# Designing a minibinder against YhbY

YhbY is an RNA-binding protein involved in ribosome assembly, here from Bacillota. The site in question comprises an exposed strand edge, a neighboring helix and nearby loops.

Target sequence: MLTGKQRSYLRSLTNTLEPVLIIGKNGVTENVIKQLDDLLEARELIKIKLLDNSGLSAKEVASEVCDILKSQYVQSIGSKFTIYRESKEPLINIPK

Starting binder, 89 residues: QPPRARRVRLRNVPPPGDVREVDPEEVEALMLLPVSPDGRYRLVFIGSEGSLEGAYGSQRVVNPPEEIDDWEEAVRTAMRLIEEELRRQ

Computed backbone of the complex, before any changes:
Amino acid sequence: MLTGKQRSYLRSLTNTLEPVLIIGKNGVTENVIKQLDDLLEARELIKIKLLDNSGLSAKEVASEVCDILKSQYVQSIGSKFTIYRESKEPLINIPK
Amino acid sequence: QPPRARRVRLRNVPPPGDVREVDPEEVEALMLLPVSPDGRYRLVFIGSEGSLEGAYGSQRVVNPPEEIDDWEEAVRTAMRLIEEELRRQ
Repeated sequence: MLTGKQRSYLRSLTNTLEPVLIIGKNGVTENVIKQLDDLLEARELIKIKLLDNSGLSAKEVASEVCDILKSQYVQSIGSKFTIYRESKEPLINIPK
Repeated sequence: QPPRARRVRLRNVPPPGDVREVDPEEVEALMLLPVSPDGRYRLVFIGSEGSLEGAYGSQRVVNPPEEIDDWEEAVRTAMRLIEEELRRQ
């Protein structure tokens, strides 16, 4: 859904974000998903950090989360990933 | 200039309580909620069975555990930081 221009714009914003959620060894559980849903609605663009032993990469986890929550993948670097979803009351003005 | 944010609904987070009662094995995630523009955060534990022991409703000065790569160490560090904040005068 995001164009290359839109993704590039969102990436420029992620460099200054601090993680809002740190996910542990149990991975993406139902309670984690419910909390991520609220975080996306509240902030639209969020950064997540993984600390676990599961062997999944940040990109793989981000893909799973995006499929479940219908959010858009923005970036993954190391153990962190950033995702975006427009809220019912948009906060971020994404370029056309 | 941080992005604007609305209040985040806290799911499965009990009222503020004694952080010493948090079972690290039941913690699935740590949520960092900014409480001021100067980078202070409230730490909230997200539990495995919908039972959560959270950080407190008053503002607390807690830095995120930035350099910790081990989950259990991160949880115990968060608990220690909250306990230290509670012991302020």

The binder's first strand pairs with the backbone of target Val20, Ile22 and Gly24, while its N-terminal loop runs along the target helix. All structures and binding effects here are computational predictions, with no experimental measurements. Each step makes one or more swaps in the working design, the best so far.

## The paired strand and the N-terminal loop

The E28D, L32K and E49Q variant shows greatly reduced predicted binding. Binder Glu28 and Leu32 originally pair with target Gly24 and Val20, while binder Glu49 is peripheral. The variant cannot be placed reliably. Putting a charge where leucine meets target Ile22 may be costly, but that swap is not isolated.

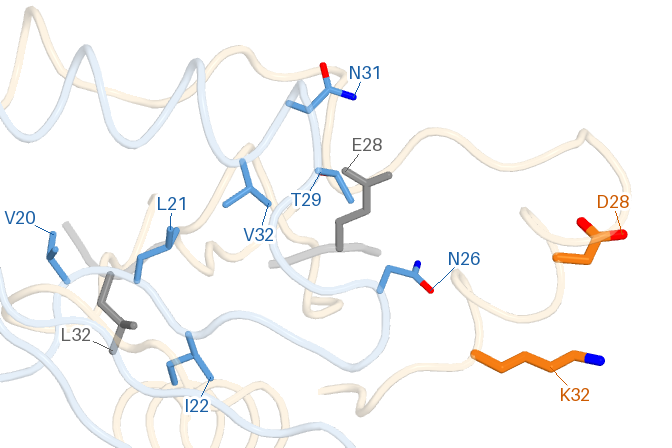
E28D and L32K on the earlier pose near target Val20, Ile22 and Thr29, with old side chains gray, new ones orange and target residues blue. Only one of the repeated predictions is pictured each time, with dashes for its possible hydrogen bonds; only those that persist from model to model count as bonds in the text.

With L30Y, G47Q and D70M, modelled binding weakens sharply. The backbones of binder Leu30 and Gly47 hydrogen-bond to target Ile22 and Asn31, and binder Asp70 only grazes the site. No dependable arrangement emerges afterward, perhaps because tyrosine or glutamine crowds these close approaches.

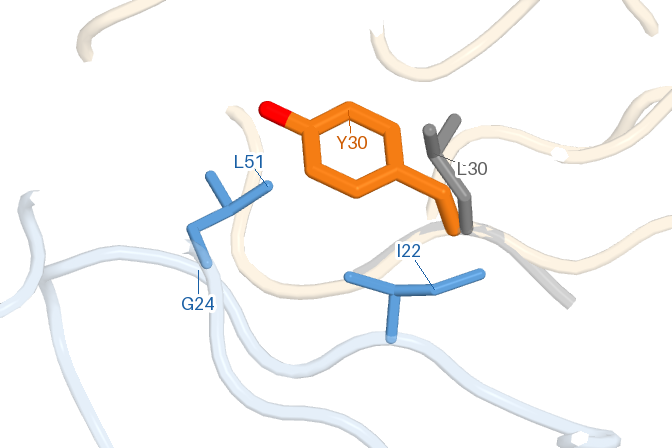
L30Y beside target Ile22, Gly24 and Leu51.

M31F appears detrimental to predicted binding. Binder Met31 lies against target Leu21, Gln35 and Leu39. Phenylalanine keeps these neighbors and adds target Val20, so contacts alone do not explain the decline. Flexible methionine may fit better than a rigid ring.

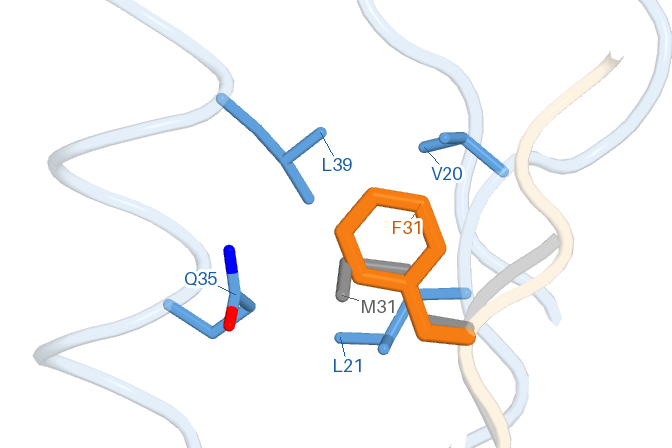
M31F among target Val20, Leu21, Gln35 and Leu39.

The R6M variant shows reduced computed binding. Binder Arg6 hydrogen-bonds to target Ser87 and the backbones of Glu41, Ala42 and Glu89. Methionine, lacking arginine's polar tip, makes no lasting contact. Binder Pro3, Ala5 and Val8 also lose packing, suggesting that arginine anchors the loop.

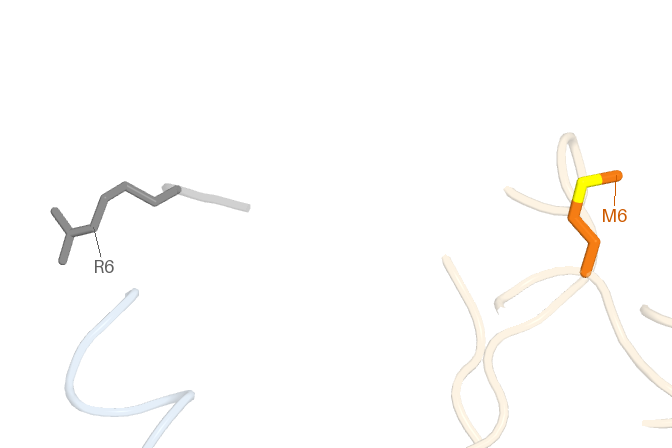
R6M, with the old binder overlaid on the new pose and no target residue near enough to draw.

With E28T, predicted binding holds steady. Threonine preserves the backbone bond to target Gly24, trading glutamate's contacts with target Thr29 for packing against Asn26. Some N-terminal loop contacts also disappear. Strand pairing may matter more here than the side-chain bond, and the swap is not kept.

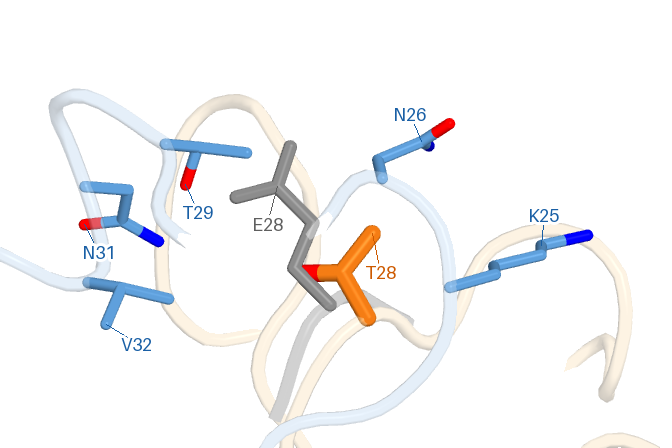
E28T near target Lys25, Asn26 and Thr29.

R4M, A5L and E72A together appear inconsequential for modelled binding and are set aside. Binder position 4 stays marginal, position 5 loosens against target Arg43, and position 72 has no persistent partner either way. Elsewhere, a new backbone bond from binder Arg6 to target Arg43 may offset small losses.

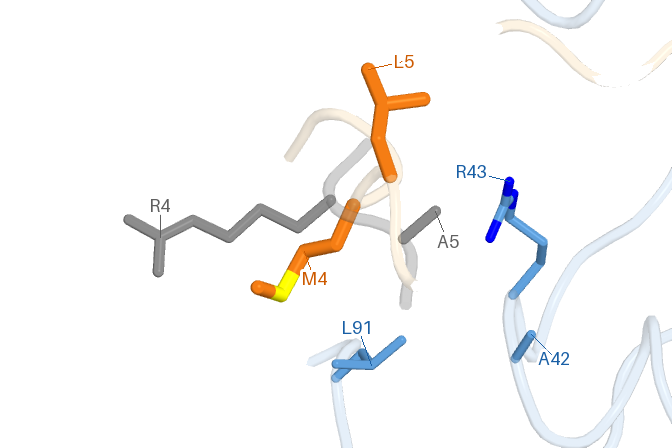
R4M and A5L near target Ala42, Arg43 and Leu91.

## The strand edge and its flanks

The R9L, G50I and I68M variant shows much poorer predicted binding. Binder Arg9 bonds through its backbone to target Gln35, while binder Gly50 and Ile68 only skim the surface. The variant's placement is uncertain, and these modest contacts do not explain why. Replacing glycine might strain the binder's own fold.

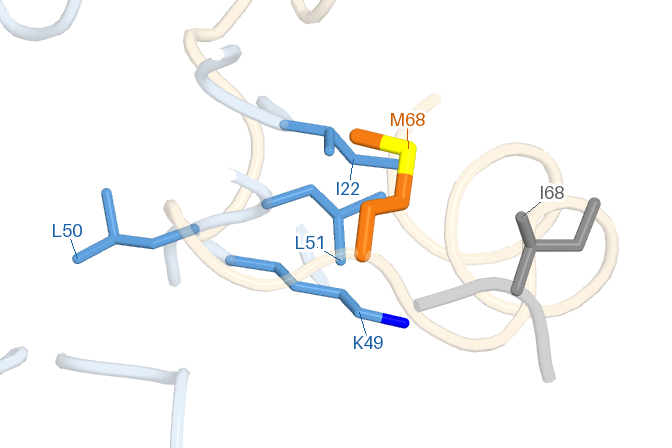
I68M on the earlier pose, near target Ile22, Lys49 and Leu51.

With R6I, E28Q and E49L, computed binding falls steeply, leaving no trustworthy complex. Isoleucine cannot reproduce binder Arg6's side-chain hydrogen bonds, echoing R6M. However, changing binder Glu28 beside target Thr29, or the peripheral binder Glu49, could also contribute.

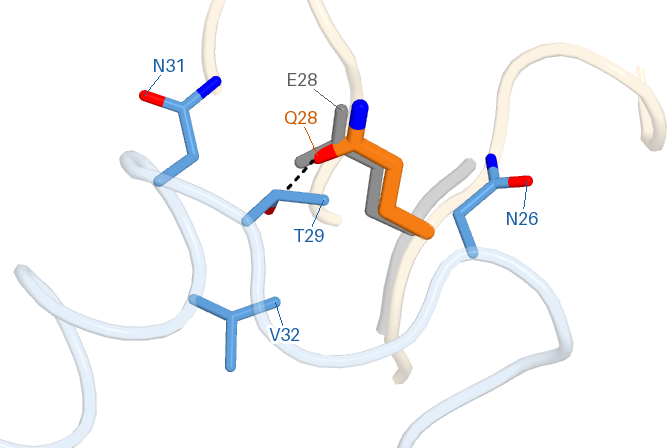
E28Q near target Asn26, Thr29 and Asn31.

L30K appears highly detrimental to predicted binding. Binder Leu30 pairs with target Ile22 through backbone atoms that lysine also has, yet this swap alone leaves the binding mode unresolved. A charged side chain probably suits this nonpolar neighborhood poorly.

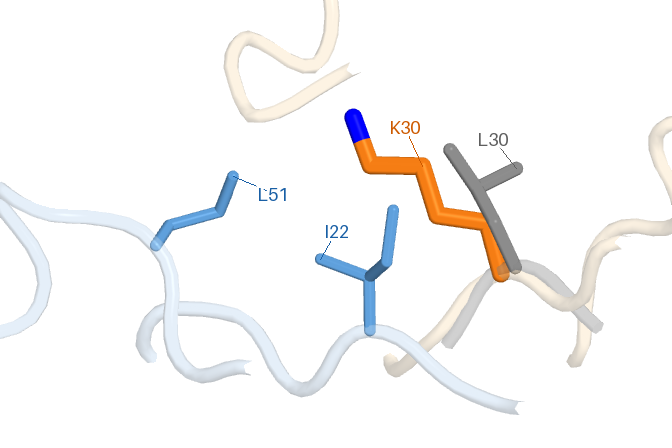
L30K beside target Ile22 and Leu51.

The A29V, L32F and I46S variant shows far weaker modelled binding. Binder Ala29 originally rests on target Leu21, binder Leu32 on target Ile22, and binder Ile46 on target Asn31 and Gln35. The new contacts cannot be assigned. Crowding along the strand and lost packing against the helix are both plausible causes.

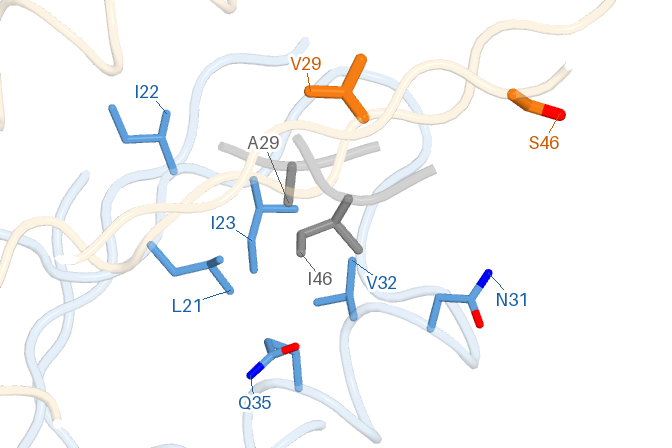
A29V and I46S on the earlier pose, near target Leu21, Asn31 and Gln35.

## The surface around target Ile22

With W71K, predicted binding weakens drastically, and no clear docking remains. Trp71, on the binder's second helix, covers target Ile22, Gly24, Lys25 and Leu51. Lysine lacks that broad aromatic face and may also repel target Lys25.

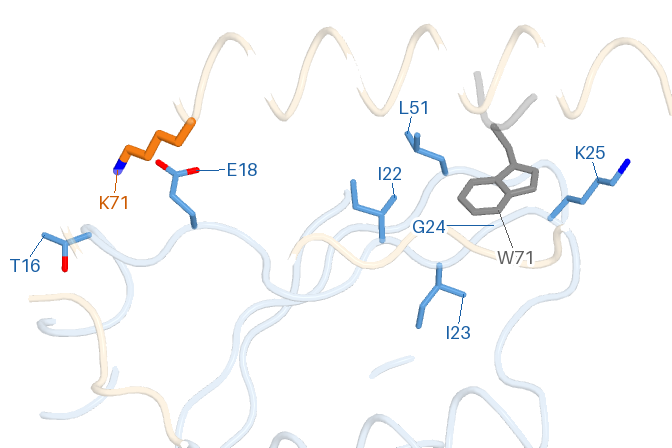
W71K on the earlier pose, facing target Ile22, Gly24, Lys25 and Leu51.

R7V, P34Y and E66H appear very damaging to computed binding. Binder Arg7 and Pro34 hardly reach the target, while binder Glu66 bonds through its backbone to target Lys49 and sits near the like-charged target Glu18. With no reliable complex, the cause is unclear, though losing proline could reshape the strand's end.

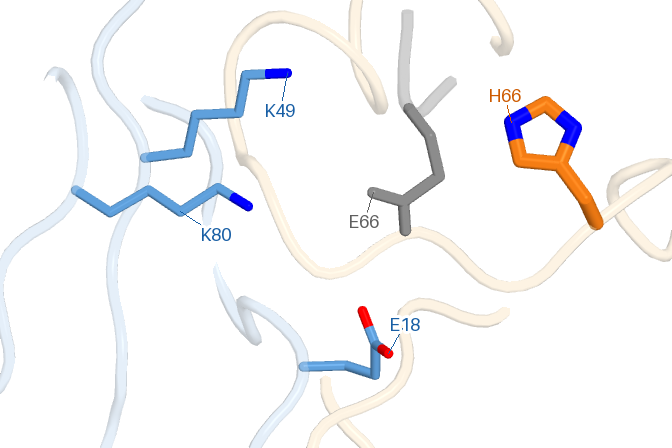
E66H on the earlier pose, near target Glu18, Lys49 and Lys80.

The L30I variant shows improved predicted binding and becomes the working design. Pairing with target Ile22 persists, and binder Ile68 gains a backbone hydrogen bond to target Lys49. Isoleucine stays nonpolar but branches next to the backbone, a shape that favors strands and may steady this one.

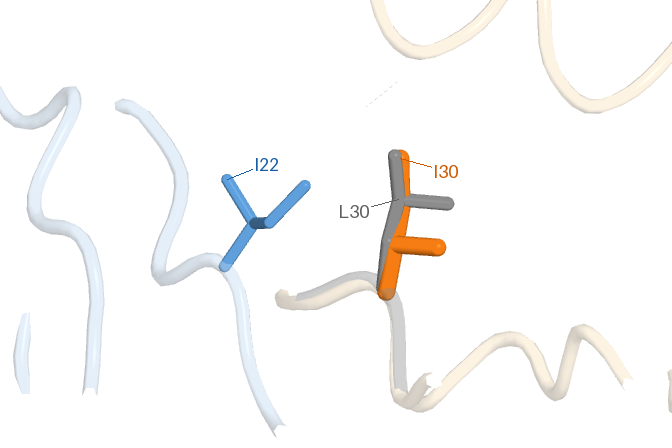
L30I beside target Ile22.

With R9Y, E66V and E67D, modelled binding is essentially unchanged, so none is carried forward. Tyrosine loses binder Arg9's contacts with target Gln35 and Asp38. Valine removes the negative charge near target Glu18 and packs against target Pro19, while binder position 67 remains marginal. A gain and a loss may cancel in this step.

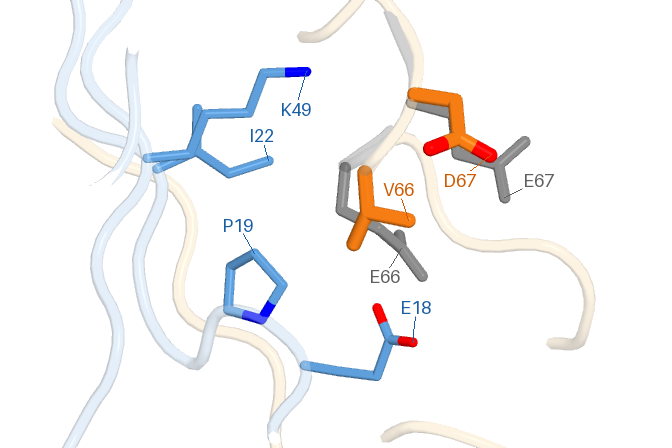
E66V and E67D near target Glu18, Pro19 and Lys49.

R6A, I30K and L33A appear strongly unfavorable for predicted binding, giving no credible placement. Alanine removes binder Arg6's reach toward target Ser87 and Leu91, and lysine again puts a charge beside target Ile22. That lysine was damaging alone and may suffice here, although trimming binder Leu33, which brushes target Leu39, could add to the loss.

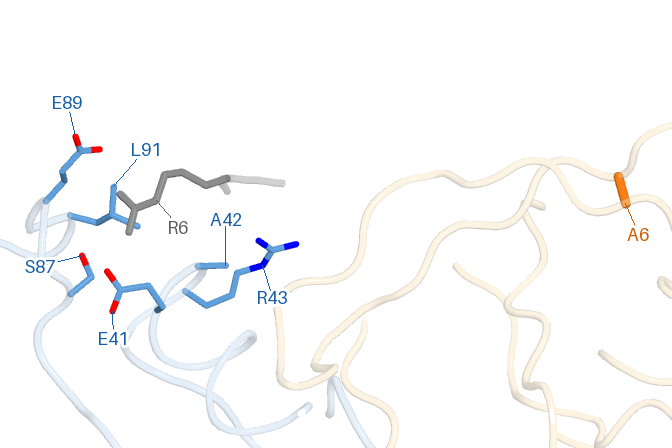
R6A on the earlier pose, near target Glu41, Ser87, Glu89 and Leu91.

The P64V, P65L and E66L variant shows greatly improved predicted binding, and all three swaps are kept. In the binder's first helix, Leu65 packs against target Ile22, which proline scarcely reached. Binder Leu66 covers target Pro19 and Ile22, keeps the backbone bond to target Lys49 and removes the charge near target Glu18. Binder position 64 still has no stable contact, and the N-terminal loop both gains and loses some. Better nonpolar coverage and less repulsion probably help, but no single swap can take the credit.

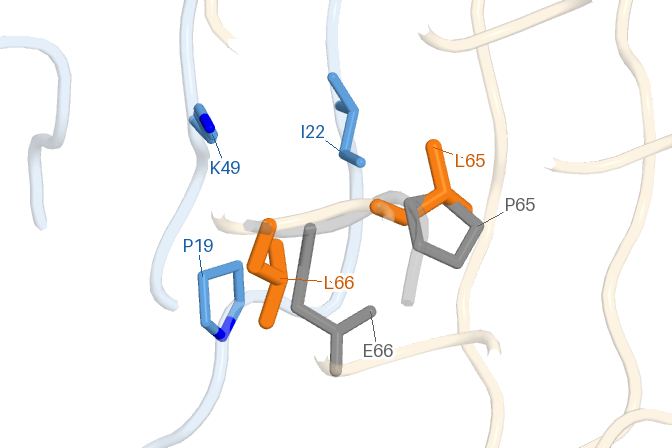
P65L and E66L beside target Pro19, Ile22 and Lys49.

## The interface as a whole

The best design carries L30I, P64V, P65L and E66L, and is predicted to bind far better than the starting one.

Final sequence: QPPRARRVRLRNVPPPGDVREVDPEEVEAIMLLPVSPDGRYRLVFIGSEGSLEGAYGSQRVVNVLLEIDDWEEAVRTAMRLIEEELRRQ

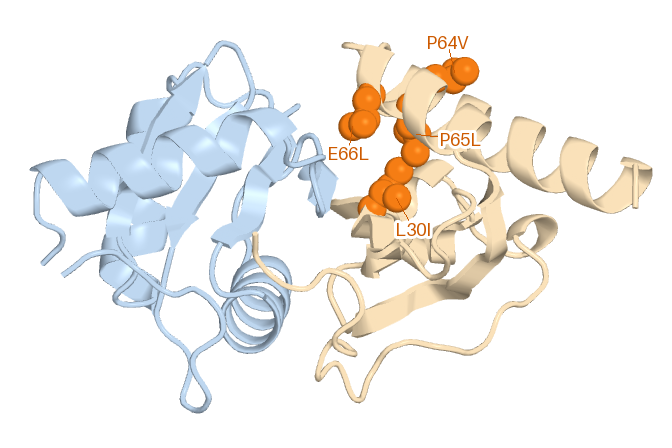
The final complex, with the target pale blue, the binder pale orange and side chains changed from the start as orange spheres.

The predictions favor a binder strand that pairs with target Gly24, Ile22 and Val20 through positions 28, 30 and 32. On the binder, position 28 accepts glutamate or threonine, position 30 prefers isoleucine to leucine, and position 31 prefers methionine to phenylalanine. They also favor nonpolar cover around target Pro19 and Ile22, supplied by binder Leu32, Leu65, Leu66 and the large ring of Trp71. In the loop, binder Arg6 is worth keeping, and it finishes in a salt bridge with target Glu89.

The changes to avoid, by these predictions, are lysine at binder position 30 or 71 and a nonpolar replacement for Arg6. A negative charge facing target Glu18 is probably undesirable too, though that inference rests on combined swaps.